How does a nanobody grip a surface that mixes flat aromatic rings with flexible, positively charged side chains? The rings offer packing and the charges invite acidic partners, but burying a polar group without a partner is costly. This is the problem posed by a site on an ankyrin repeat domain-containing protein from Enterobacteriaceae.

The target sequence is MTPANDVLSKQISELAYKGQWEPLLNVLENYPSFINAASEKGYTPLHQAAWHGAKRPVIGKLLRMGADKTLATYNKLQTPLDIALEKNR

The starting nanobody is QVQLQESGGGLVQPGGSLRLSCAASGDVSDIGEIGWYRQSPGKQRELVATIRSDGSTFHVYSVKGRFTISRENAKNAWYLQMNSLKPEDTGVYYCHAEDYEGDESWGQGTQVTVSS

Numbering runs sequentially along each chain, without an antibody scheme. Every structure and verdict here comes from computed predictions of the interface, not from measurement.

The target presents Y17, K18, Q48, W51, H52 and K87 on helices, and S39, K41, Y43, K76 and R89 on loops. Initially, the binder's CDR3 lies across the aromatic residues, while its E33, E98 and D103 form salt bridges. Replacements always refer to the binder, and each round builds on the current lead, beginning with the starting design.

What does Y100F, in CDR3, do? The prediction is essentially unchanged, and the starting design stays. Like tyrosine, phenylalanine packs against target Y17, W51 and H52 and hydrogen-bonds through its backbone to target Q48. The hydroxyl appears dispensable.

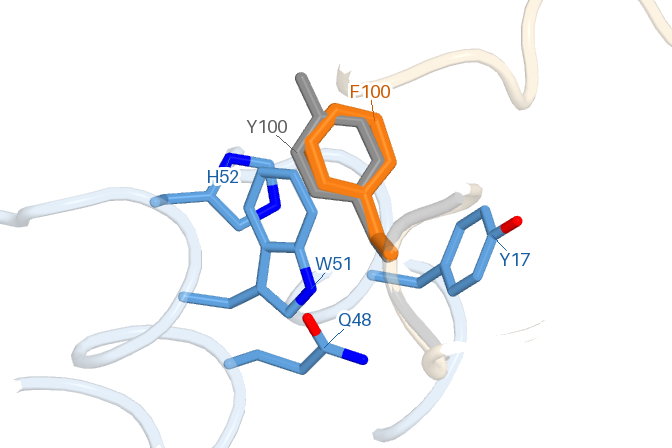
Y100F is shown with target Y17, Q48, W51 and H52, with the old side chain gray, the new one orange and target residues blue. Here and below, any dashes link polar atoms that lie close in one sampled model; the description keeps to bonds found in a majority of the models.

How do F58K in CDR2 and D99G in CDR3 fare together? They come out behind in the prediction. Binder F58 rested on target R89, whereas the lysine lies against target N88, and the binder's framework L47 also leaves R89. Glycine keeps the backbone hydrogen bond to target W51. Lost packing or a floppier CDR3 could be responsible.

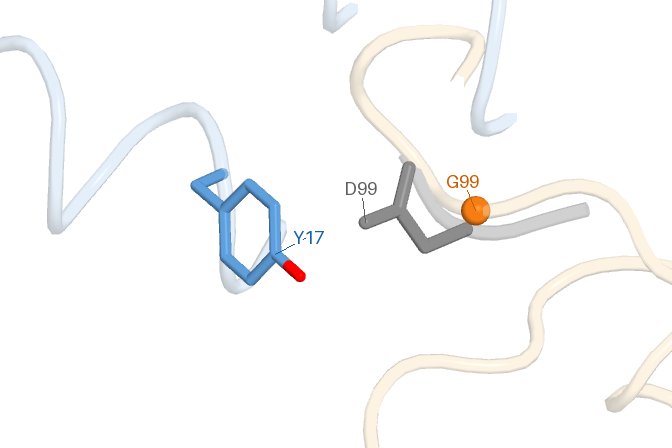
D99G is shown with target Y17.

What about T50V in CDR2? It makes no real difference in silico and is not kept. Threonine only grazed target R89, and the similarly shaped valine has no lasting contact, so this position seems to contribute little directly.

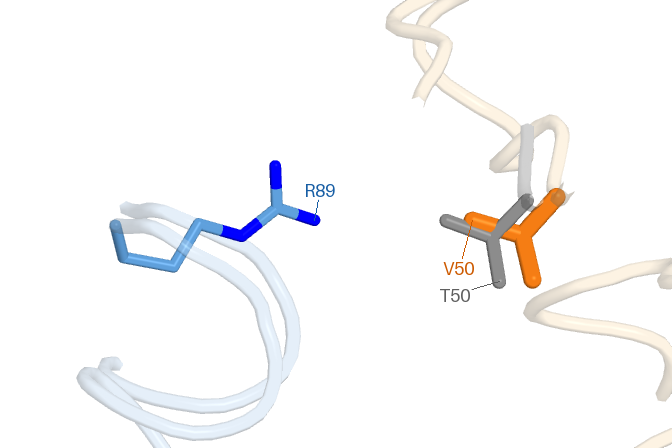
T50V is shown with target R89.

What happens with R52H, also in CDR2? The predicted effect is positive, making this the current lead. The arginine lay against target K87. Histidine instead packs on target W51, H52 and R89, and hydrogen-bonds to R89 and the W51 backbone, although binder D99 loses its own bond to W51. A compact, mostly neutral ring plausibly suits this aromatic, basic patch better than another positive charge.

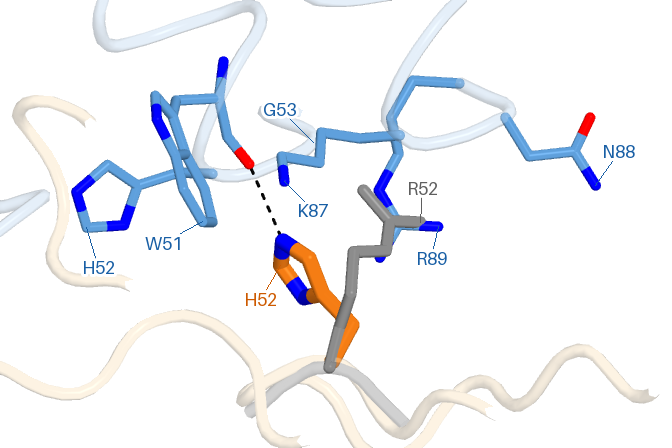
R52H is shown with target W51, H52, G53, K87, N88 and R89.

How does CDR3 respond to G102R? It underperforms by a wide margin in silico. Glycine only brushed target Y43, W51 and K76. Arginine packs on target Y17 and W51 and hydrogen-bonds to Q48, H52 and the Y17 backbone, but the nanobody now sits differently. A long cation near target K76 may be incompatible with the earlier pose, and new contacts need not mean a better design.

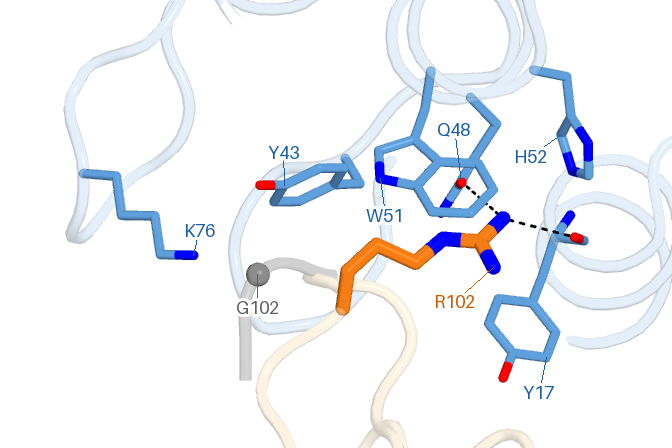
G102R is shown with target Y17, Y43, Q48, W51, H52 and K76.

What follows from pairing D30L in CDR1 with D54S in CDR2? The pair is computed to be unfavorable. Leucine packs on target Y17 as aspartate did, while serine gives up binder D54's salt bridge to target R89. That loss is the visible change, but this round cannot assign blame.

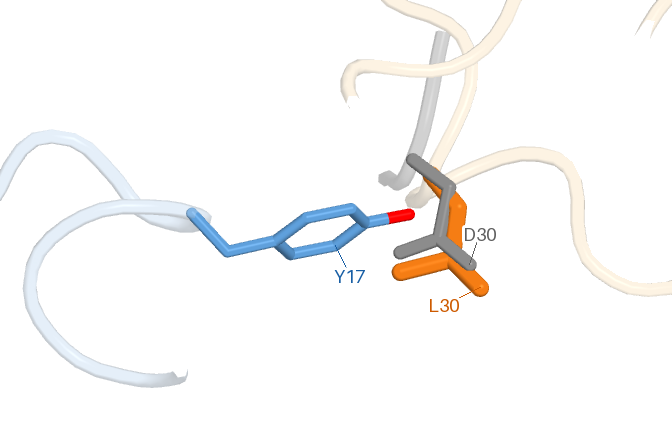
D30L is shown with target Y17.

And D54S combined with Y100S? This version comes out ahead in the prediction and becomes the current lead. The bridge to target R89 disappears again, so it is evidently not essential. Serine 100 gives up the tyrosine's packing on target Y17 but stays against W51 and H52 and hydrogen-bonds to Q48. New hydrogen bonds link binder D99 to target Y17, binder S29 to target K18, and binder H52 to target H52, while binder E98 loses its bridge to target K76. The smaller residue may let the loops settle differently, though neither replacement is tested alone.

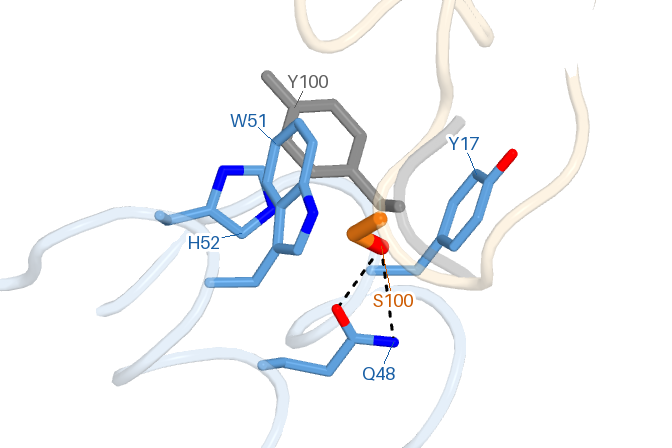
Y100S is shown with target Y17, Q48, W51 and H52.

What if H52R and S100Y restore the original residues, alongside F58Y? The predicted effect is negative. Binder R52 returns to target K87, Y100 regains target Y17, and Y58 reaches target R89, which F58 no longer touched. Meanwhile, the binder loses the hydrogen bonds from S29 to target K18 and from E101 to target Q48, along with E33's packing on target W51. This fits the earlier preferences at 52 and 100, but says little about Y58.

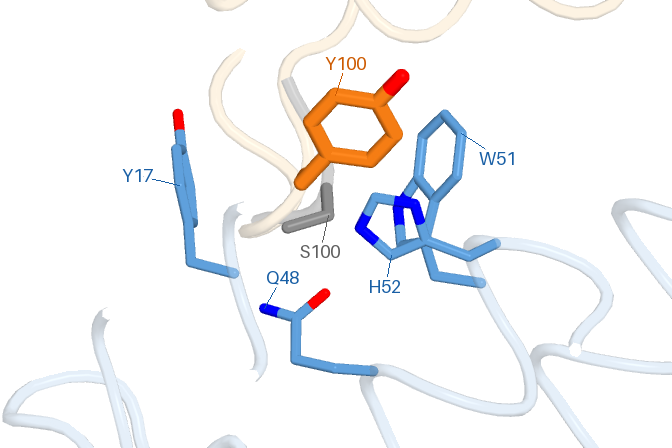
S100Y is shown with target Y17, Q48, W51 and H52.

Where does G32R, in CDR1, leave the design? It falls behind in the prediction. Glycine scarcely met target W51, whereas arginine lies against target Y17, K18, W51 and H52 and hydrogen-bonds to the Y17 backbone. Binder S29 and D30 lose their contacts with target K18 and Y17, suggesting that the added side chain displaces its neighbors.

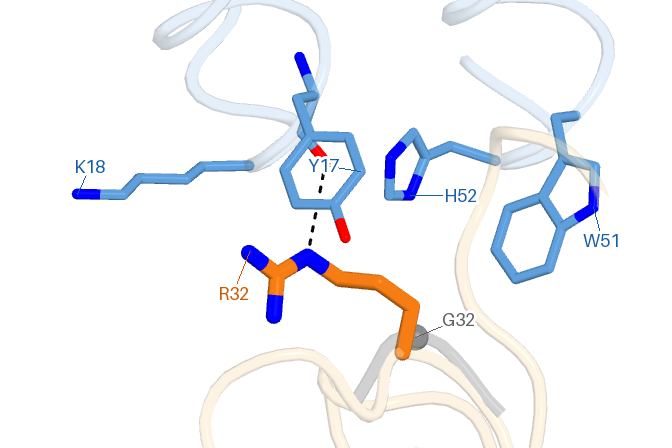
G32R is shown with target Y17, K18, W51 and H52.

How do G32S, T50S and F58L perform as a set? They are computed to be strongly unfavorable. Serine 32 packs on target W51, and binder D30 again leaves target Y17. Positions 50 and 58 have no lasting contact before or after. CDR1 may depend on its glycine, but the contacts do not explain so large a drop.

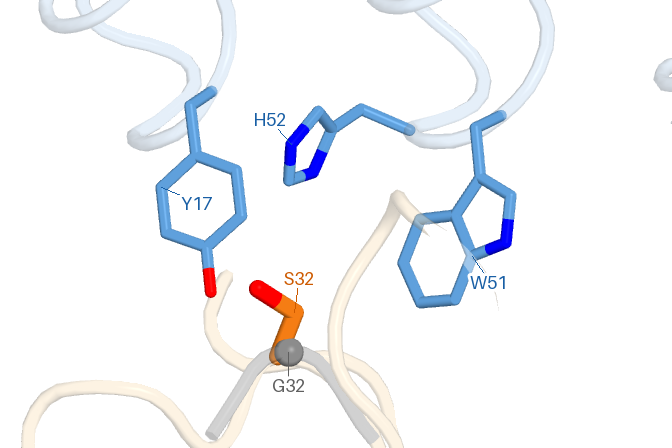
G32S is shown with target Y17, W51 and H52.

What comes of D30W, T50Q and S100L? The variant finishes far behind in the prediction, with no reliable binding pose. In the lead, binder D30 packs on target Y17, S100 hydrogen-bonds to target Q48, and T50 makes no lasting contact. All the replacements add bulk and leucine lacks serine's hydroxyl, but the cause cannot be singled out.

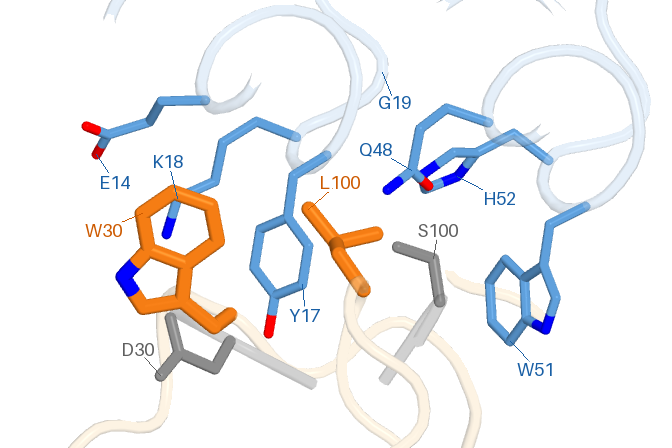
S100L and D30W, laid onto the earlier design's pose, are shown with target E14, Y17, K18, G19, Q48, W51 and H52.

What is the effect of G32P, D99S and E101K? The predicted effect is strongly negative, and the model cannot place the nanobody with confidence. In the lead, binder D99 hydrogen-bonds to target Y17, while E101 packs on target Y17 and Y43 and hydrogen-bonds to S39 and Q48. Reversing that charge near target K41 could be disruptive, as could stiffening CDR1 with proline or altering D99.

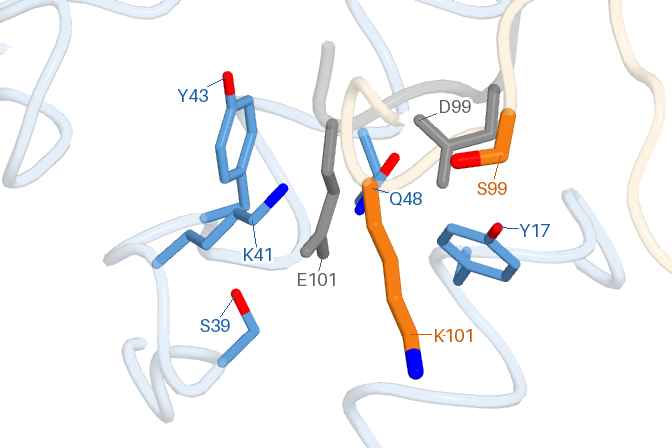
E101K and D99S, laid onto the earlier design's pose, are shown with target Y17, S39, K41, Y43 and Q48.

How about F58Y with G102D and D103Y? The combination outperforms the current lead in silico and takes its place. Binder Y58 packs on target R89, and D102 forms a salt bridge with target K76, where glycine had only grazed Y43. Y103 surrenders the aspartate's bridge to target K41 and finds no steady partner. An acid at 102 plausibly complements the lysine in a way arginine could not, though the credit belongs to the set.

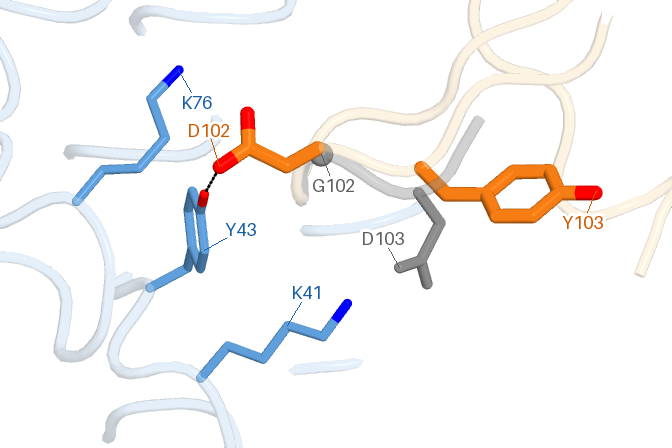
G102D and D103Y are shown with target K41, Y43 and K76.

What does D30R do in CDR1? The prediction stays about level, and the lead stands. The aspartate packs on target Y17 and by now bridges to K18. Arginine loses both contacts and sits near the like charge of target K41. The contacts do not explain why this costs so little.

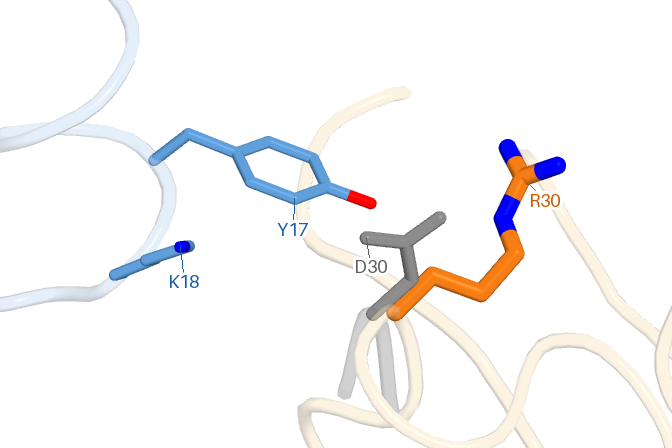
D30R is shown with target Y17 and K18.

And D30S at the same position? It too is computed to be neutral, so aspartate remains. Serine trades the packing and salt bridge for a backbone hydrogen bond to target Y17, and binder S29 loses its backbone bond to target K18. The charge at position 30 seems to matter little.

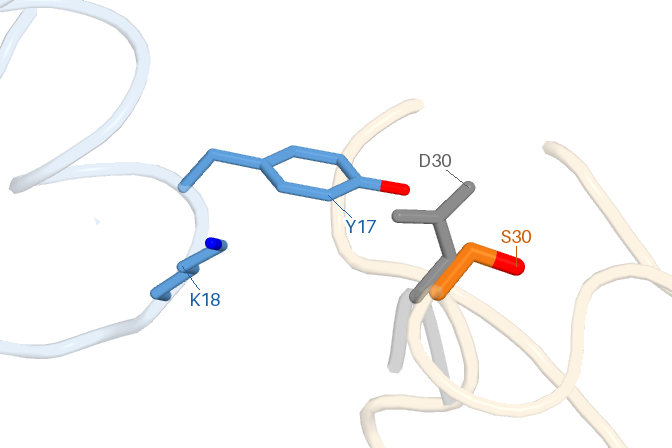
D30S is shown with target Y17 and K18.

How does E98M, in CDR3, compare? It underperforms in silico. Methionine preserves the glutamate's packing on target W51 but cannot form its salt bridge to K87. With similar size and packing, the missing charge is the likely cause.

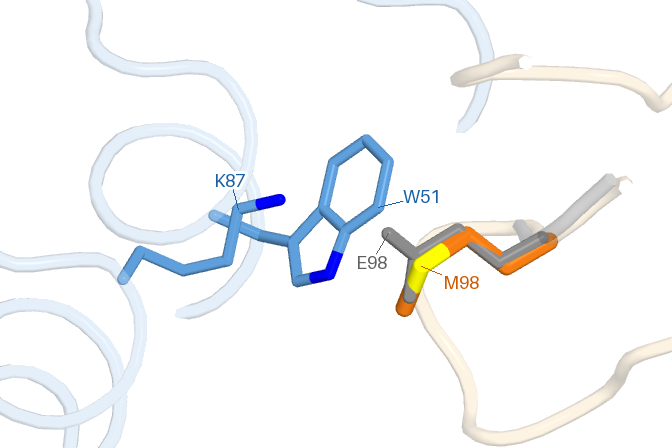
E98M is shown with target W51 and K87.

What about D99P next door? It is computed to be highly unfavorable, leaving no dependable pose. The aspartate packs against and hydrogen-bonds to target Y17. Proline removes the carboxylate and constrains the backbone, and either change could unsettle CDR3.

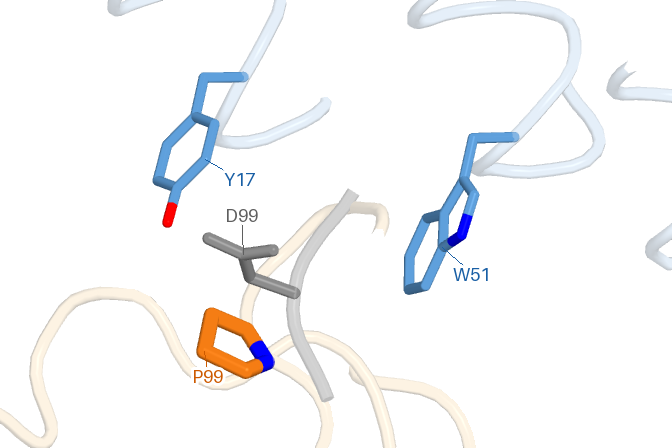
D99P, laid onto the earlier design's pose, is shown with target Y17 and W51.

The best design overall carries R52H, D54S, F58Y, Y100S, G102D and D103Y. It comes out far ahead of the start in the prediction, with a confidently modelled interface.

Its sequence is QVQLQESGGGLVQPGGSLRLSCAASGDVSDIGEIGWYRQSPGKQRELVATIHSSGSTYHVYSVKGRFTISRENAKNAWYLQMNSLKPEDTGVYYCHAEDSEDYESWGQGTQVTVSS

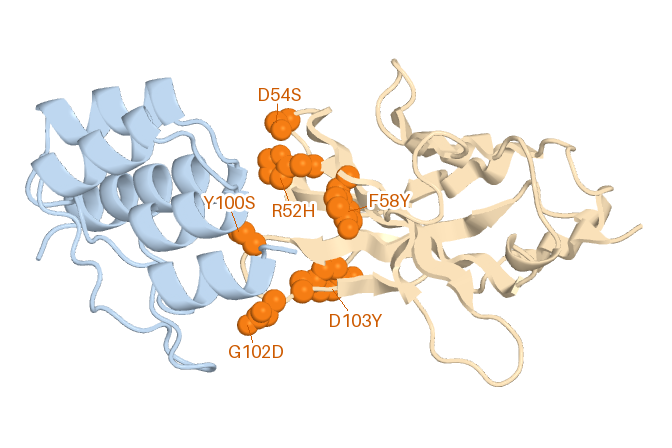
The whole final complex is shown with the target pale blue, the binder pale orange and side chains that differ from the start as orange spheres.

So what does this target want? The predictions favor an acidic CDR3 that both packs on its rings and answers its charges. Binder E98 lies on target W51 and pairs with K87, D99 engages target Y17, E101 sits against target Y17 and Y43 while bonding to S39 and Q48, and D102 pairs with target K76. A small polar residue at 100, bonding to target Q48, features in the best designs.

Outside CDR3, the predictions favor histidine over arginine at binder position 52, facing target H52. Binder E33, never varied, bridges target K87 and R89, while Y58 and L47 pack on R89. Position 30 accepts serine or arginine, and the salt bridges from 54 and 103 can be given up alongside other changes. The predictions argue against replacing glycine 32, putting arginine at 102 or proline at 99, and removing the charge at 98.